Designing a minibinder against a Burkholderia MarR regulator

This site on a DNA-binding MarR family transcriptional regulator from Burkholderia poses a mixed chemical problem. Alanines, a proline and phenylalanines form a nonpolar surface interspersed with glutamates, which are costly to take out of water without a polar partner. All structures and binding outcomes described here come from computation, and none has been measured.

Target sequence: MSGAPGKPLHLPAQALTVPSDEHGASLGYLLTQTHARMTQRITHRALAELGVTGVQGKVLFLLAAGHCETAADLARECCVDASAITRVLDRVESRGLLQRVRALEDRRVVRLALTAAGCELAAAMPALFEAVRDEGLDGLVAEEAEALVRMLKRILANGG

Starting binder, 64 residues: SSDFYKKVEEAKKKGDSKELYKILKELVKKLKKEEKAGNEEMMEILRKQIRYVAKALYEVLFGN

A model of the two together, with the target as the first chain:
């Protein structure tokens, strides 16, 4: 780790809060760790079962669903920068899972089209997402899981 | 057909992700068969249906 030589970066208060015990855990820290752990679990399953990373699989699924159509859409949805998405697209294209195709109405427009193999991989991702979600929620009763989701949605809506 | 879209909408309303998985898997199997057969017209129909089901799944799993 290095930033400016010898000078630590100043971090937001939430990121600086170190969990003390079960009662003092930082919200920002817990959210970051929970997201990272679930992301690792998705990638582990996707690599083992499908030979792709979790992000590669998510990109294929978002394209299959028509939820995202451009690299910019994908970057926003996946919360990563455009160069990261471009590398993911290059990788999945090299695997024969999608193709960049010029639009018939305007040859300057490039569309992302899944191959049949890409559609097959995309179709397998929802079950992995659901399995990892269920594993992550293990030990919670249904009311707790529902309340958690509701509270997270409220937090996301704040400051909006 | 219209029966297909009704089936998907019923599963989506119930939040029945397992039924949507089944439908999606069946469509992908058909797509691969038609790809080997070179039937581009049927492939386009199947791609539209796959998109419809995948969007329904997205909404059930992640949407509001």
């Amino acid at each position: 780790m290095s930033g400016a030589p010898g000078k630590p970066l100043h971090l937001p208060a939430q990121a600086l809060t170190v969990p003390s015990d079960e009662h003092g855990a930082s919200l920002g820290y817990l959210l970051t760790q929970t997201h990272a752990r679930m992301t690792q679990r998705i990638t582990h399953r996707a690599l083992a079962e499908l030979g792709v990373t979790g992000v590669q699989g998510k990109v294929l699924f978002l394209l299959a669903a028509g939820h995202c159509e451009t690299a910019a859409d994908l970057a926003r949805e996946c919360c990563v920068d455009a160069s990261a998405i471009t590398r993911v697209l290059d990788r999945v294209e090299s695997r024969g899972l999608l193709q960049r195709v010029r639009a018939l109405e305007d040859r300057r427009v490039v569309r992302l089209a899944l191959t049949a193999a890409g559609c097959e991989l995309a179709a397998a991702m929802p079950a992995l997402f659901e399995a990892v979600r269920d594993e992550g929620l293990d030990g919670l009763v249904a009311e707790e899981a529902e309340a958690l989701v509701r509270m997270l949605k409220r937090i996301l809506a704040n400051g909006g | 057909s219209s029966d297909f879209y009704k089936k998907v909408e019923e599963a989506k309303k119930k939040g029945d992700s397992k039924e949507l998985y089944k439908i999606l898997k069946e469509l992908v199997k058909k797509l691969k068969k038609e790809e080997k057969a070179g039937n581009e017209e049927m492939m386009e129909i199947l791609r539209k249906q796959i998109r419809y089901v995948a969007k329904a799944l997205y909404e059930v799993l992640f949407g509001n």

The binder meets the target with helices 2 and 3. Each step makes swaps in the current lead, the best design so far, and only improvements carry forward.

Step 1 swaps R to H at position 51, A to M at position 54 and L to D at position 61, all in helix 3. The predicted binding outlook is strongly negative. M54 reaches more target residues, but D61 abandons target P126, and binder S17 and Y21 lose their hydrogen bonds to the target. Bulk at 54 or charge at 61 may unseat the helices, though neither is tested alone.

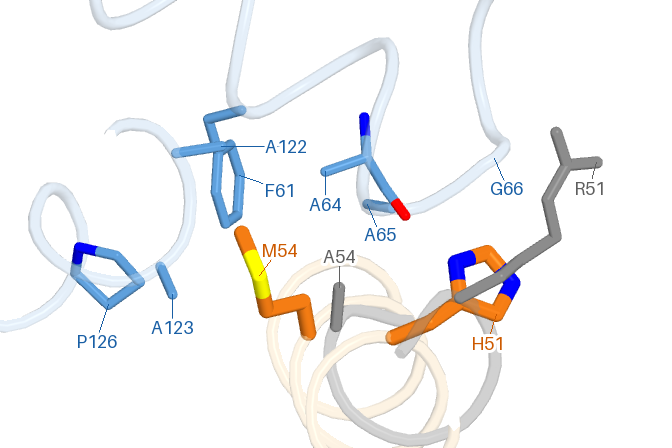
A to M at position 54 and R to H at position 51 near target A64, A65 and G66, with old side chains gray, new ones orange and target residues blue. Here and below, any dashes link polar atoms that lie close in one sampled model; the description keeps to bonds found in a majority of the models.

In step 2, combining L to F at position 24, E to R at position 35 and A to E at position 54 appears highly detrimental to predicted binding. No reliable bound arrangement emerges, so contacts cannot explain it. One possibility is that E54 forces a charge against target A64 and A65, where alanine nestles.

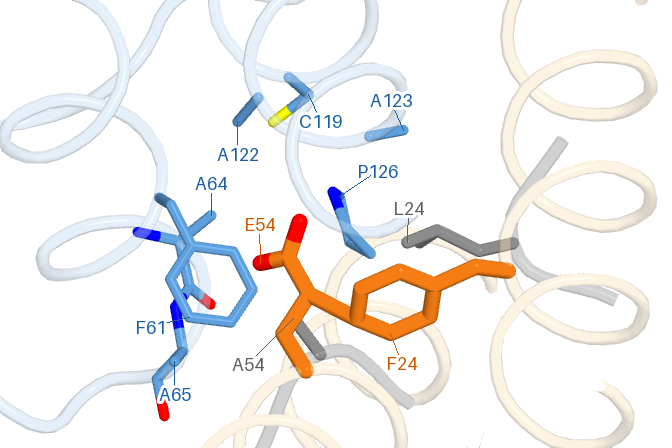
A to E at position 54 and L to F at position 24, with target A64, A65 and A123.

Applied to the current lead in step 3, K to H at position 55 is predicted to be binding-neutral. Either side chain only grazes target A65 from helix 3.

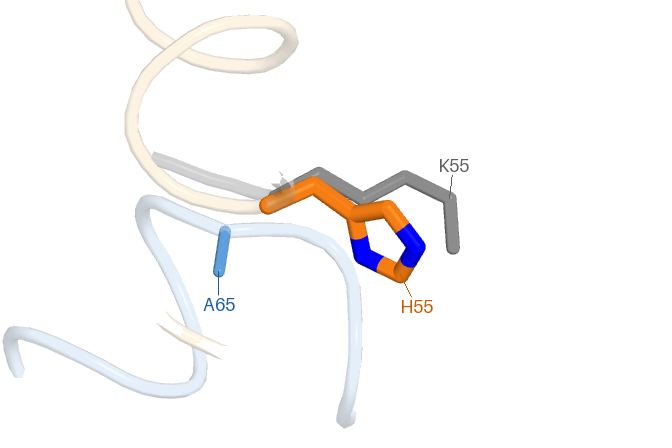
K to H at position 55, beside target A65.

Step 4 swaps K to H at position 25, R to Y at position 47 and R to K at position 51. One would expect this variant to bind more tightly, and it becomes the current lead. On helix 2, H25 rests on target A123, where lysine had no lasting contact. On helix 3, Y47 trades arginine's hydrogen bond to the target L114 backbone for one to the A116 backbone, and lies against target T115 and C119. K51 stays on target G66. The two rings plausibly help by covering more surface, but no swap can be credited alone.

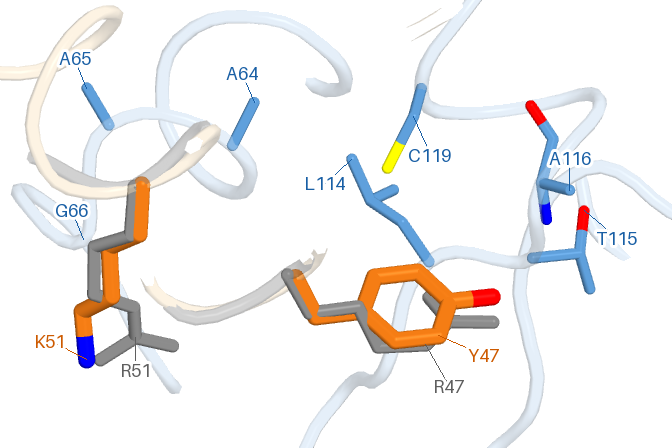
R to K at position 51 and R to Y at position 47, with target G66, T115, A116 and C119.

For step 5, Y to R at position 21, the predicted outlook is positive, and the swap joins the current lead. This helix 2 residue gives up tyrosine's hydrogen bonds to the target P126 backbone and E130 for a salt bridge with E130, while still covering target P126 and A127. The gain probably comes from pairing charges without sacrificing packing.

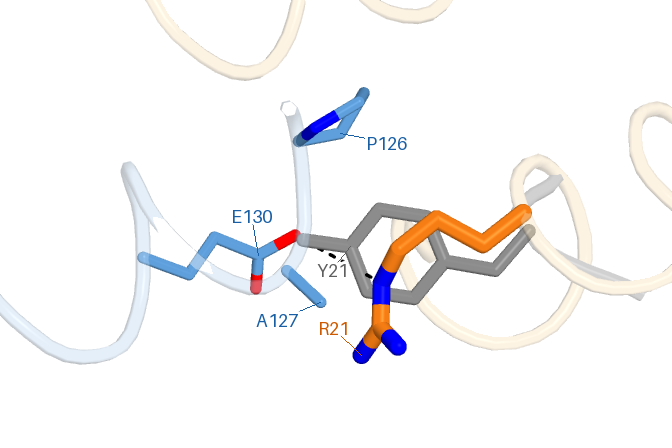
Y to R at position 21, with target P126, A127 and E130.

In step 6, the set of E to L at position 35, I to W at position 50 and Y to N at position 58 appears very damaging to modelled binding. The short N58 loses tyrosine's packing against target L62 and H67 and its hydrogen bonds to H67 and E77. W50 gains contacts around target L114, but binder L31 and Y47 lose their hold on target A116. Crowding at 50, lost coverage at 58 or both could be responsible.

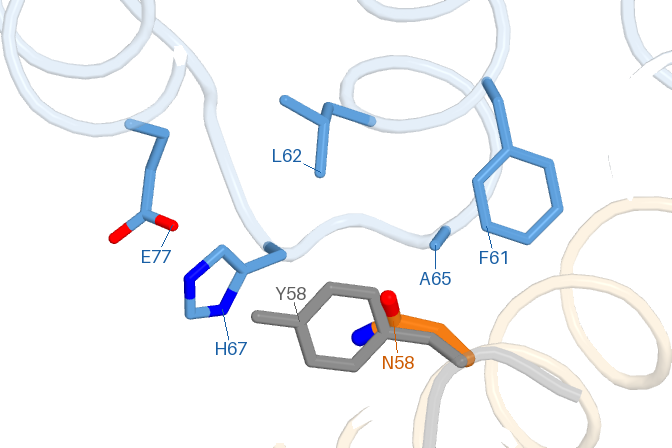
Y to N at position 58, with target F61, L62, H67 and E77.

Applied together in step 7, L to R at position 24, L to F at position 57 and Y to A at position 58 strongly disfavor predicted binding. The complex is too uncertain to read contacts from. Placing a charge by target A123 and removing the ring that covers target F61, L62 and H67 are both plausible costs.

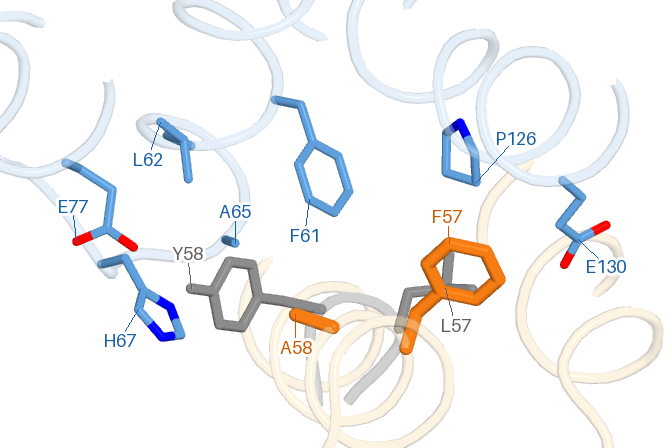
Y to A at position 58 and L to F at position 57, with target F61, H67 and P126.

With K to Q at position 51 in step 8, one would expect binding about as tight as the current lead's. Both residues lean on target G66, so the charge seems dispensable.

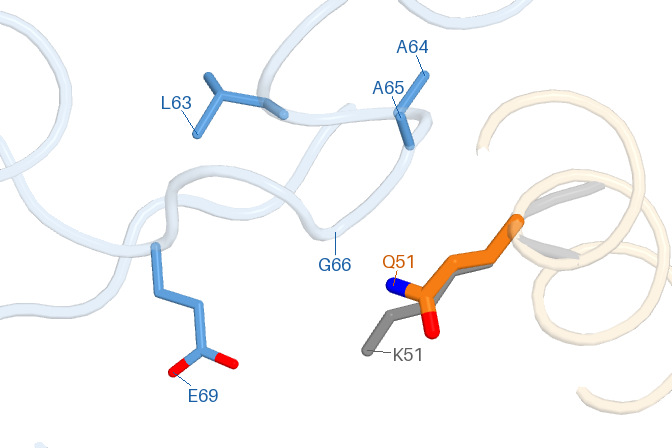
K to Q at position 51, near target A65, G66 and E69.

Step 9, L to V at position 24, has a neutral predicted outlook. The smaller valine still reaches target A123 from helix 2, and binder V28 slips off target C119 at no evident cost.

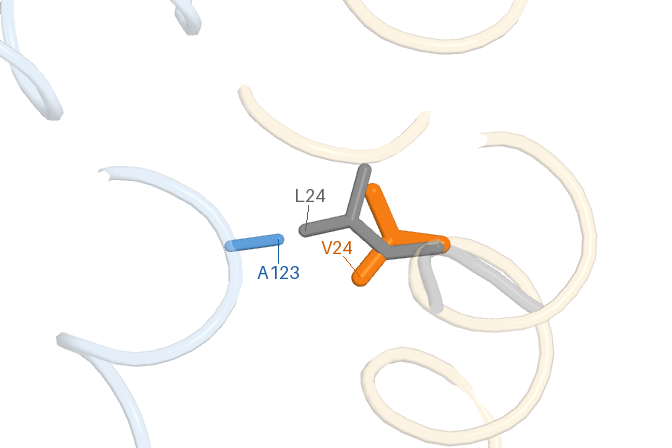
L to V at position 24, beside target A123.

In step 10, Y to L at position 58 appears inconsequential for computed binding. Leucine forfeits the hydrogen bonds to target H67 and E77 but covers target F61, A65 and H67. This suggests that nonpolar coverage matters more here than the hydroxyl does.

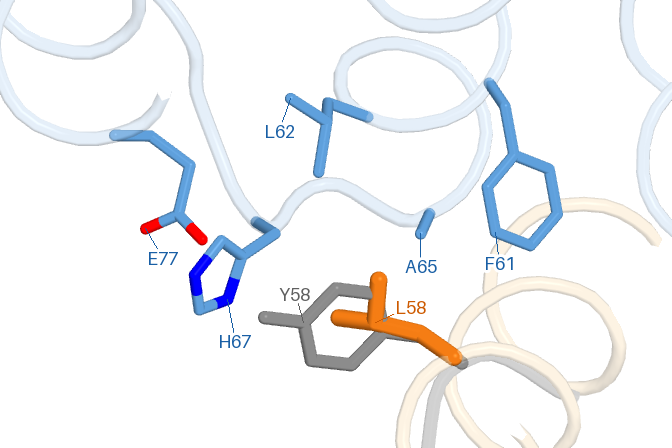
Y to L at position 58, with target F61, A65, H67 and E77.

Applied in step 11, L to M at position 61 is modelled as binding-neutral. Methionine, also nonpolar, keeps leucine's contacts with target P126 and E130 and adds target F129 without apparent benefit.

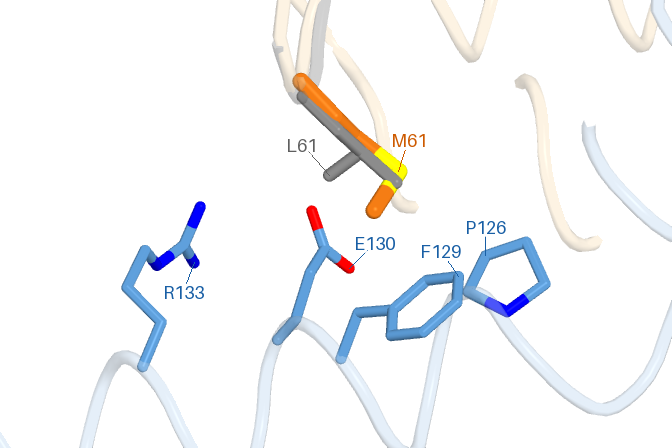
L to M at position 61, with target P126, F129 and E130.

After K to E at position 55 in step 12, one would expect much the same affinity. The residue still only skims target A65, which probably explains why reversing its charge matters so little.

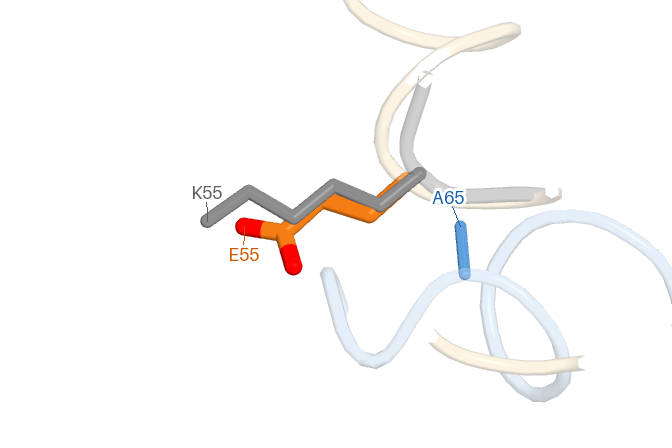
K to E at position 55, beside target A65.

For step 13, L to F at position 24, the predicted outlook is neutral. The ring adds target F61 and A122 to the A123 contact. Binder H25 and I50 also gain packing, while binder Y47 leaves target T115. Extra contact thus need not improve a design, and this swap alone is unlikely to account for step 2.

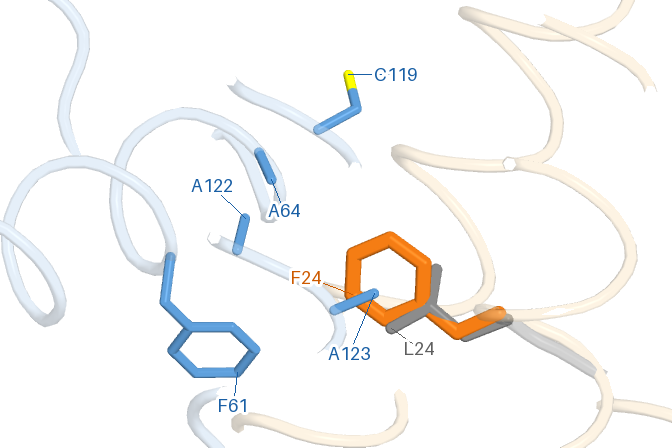
L to F at position 24, with target F61, A122 and A123.

In step 14, H to L at position 25, E to D at position 35 and L to I at position 61 together appear to leave predicted binding about unchanged. L25 holds target A123 and I61 holds target P126 and E130, as their predecessors do. D35 settles against target A116, and binder Y47 loses target T115. Position 25 seems not to need a ring.

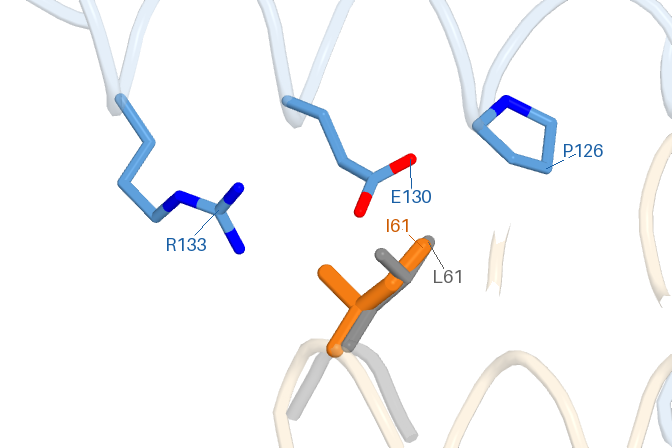
L to I at position 61, with target P126, E130 and R133.

Applied in step 15, Y to L at position 47, Y to F at position 58 and L to A at position 61 are predicted to disfavor binding. L47 loses the hydrogen bond to the target A116 backbone and merely brushes target C119. A61 makes no lasting contact, and binder F62 comes off target F129. F58 keeps its packing without the hydrogen bonds, which step 10 suggests are expendable, so the smaller residues at 47 and 61 are the likelier causes.

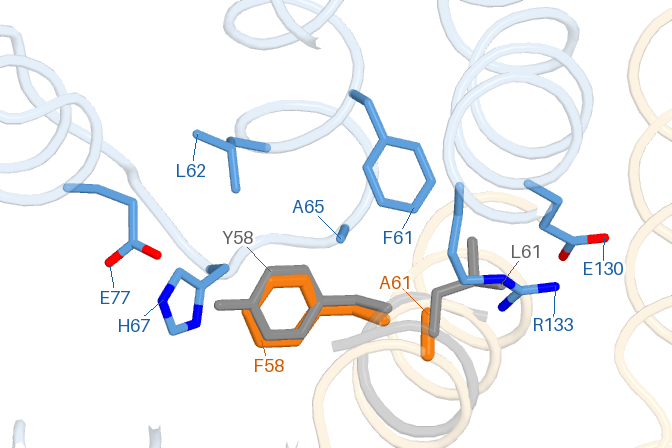
Y to F at position 58 and L to A at position 61, with target F61, H67, E77 and E130.

Step 16 swaps R to K at position 21, and one would expect about equally tight binding. Lysine preserves both the salt bridge to target E130 and the packing against target P126 and A127, so either long, positive side chain seems to serve.

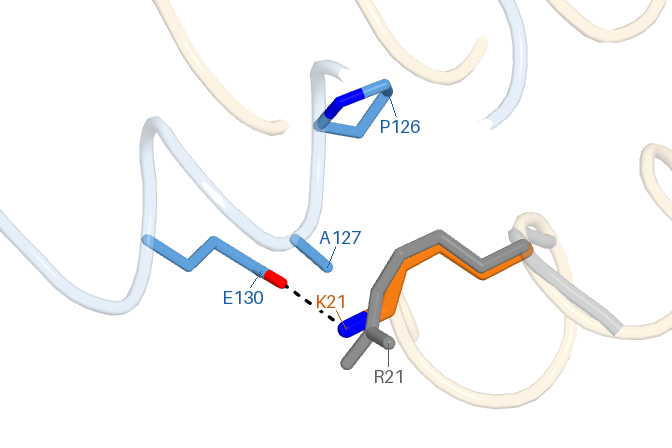
R to K at position 21, with target P126, A127 and E130.

Step 17, H to W at position 25, has a neutral computed outlook. The larger ring extends from target A123 to E120, and the backbone of binder G63 gains a hydrogen bond to target K153. The contacts do not explain why these additions bring no advantage.

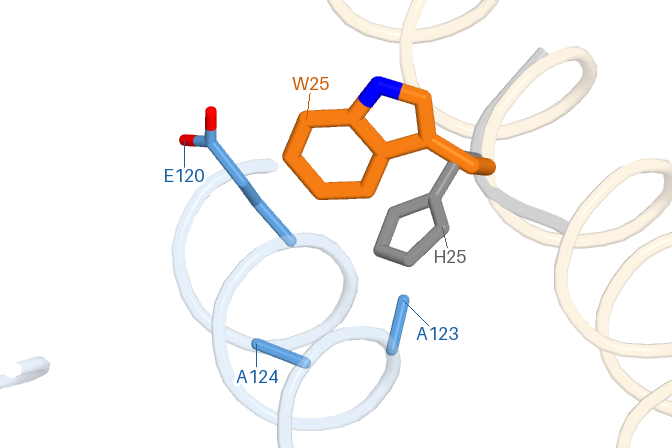
H to W at position 25, with target E120, A123 and A124.

In step 18, combining Y to Q at position 47, L to F at position 57 and L to T at position 61 appears severely detrimental to predicted binding. F57 keeps target F61 and P126 and adds E130, but Q47 and T61 scarcely reach the target, and binder H25 leaves target A123. Lost packing at both ends of the helix 3 contact is a reasonable explanation, though crowding by F57 cannot be excluded.

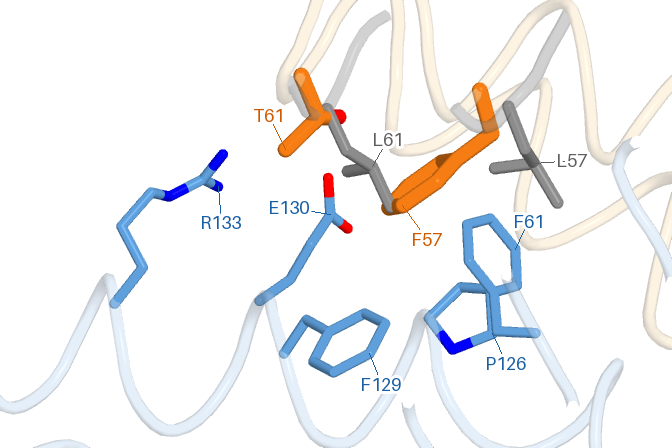
L to F at position 57 and L to T at position 61, with target F61, P126, E130 and R133.

The best design overall is the lead from step 5, carrying R21, H25, Y47 and K51. It is predicted to bind far better than the starting design, with a confidently modelled interface.

Final sequence: SSDFYKKVEEAKKKGDSKELRKILHELVKKLKKEEKAGNEEMMEILYKQIKYVAKALYEVLFGN

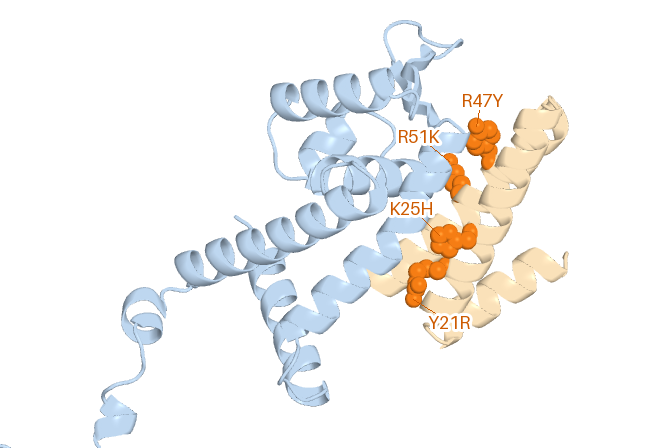
The whole final complex, with the target pale blue, the binder pale orange and side chains that differ from the start as orange spheres.

On binder helix 2, the predictions favor arginine or lysine at 21 to pair with target E130, and leucine, valine or phenylalanine at 24 against target A123. Histidine, leucine and tryptophan all serve at 25. Binder S17, V28, L31 and K32, along with F62 on helix 3, also contact the target, but no alternatives to them are tested.

On helix 3, they favor tyrosine at 47 by target T115, A116 and C119, a small alanine at 54, and substantial nonpolar side chains over target F61 and P126: leucine at 57, tyrosine or leucine at 58, and leucine, methionine or isoleucine at 61. Positions 51 and 55 need no positive charge. The predictions argue against bulk at 50, bulk or charge at 54, charge at 24, phenylalanine at 57, losing the ring at 47, and short or charged residues at 58 and 61, although each of these cautions rests on swaps made in combination.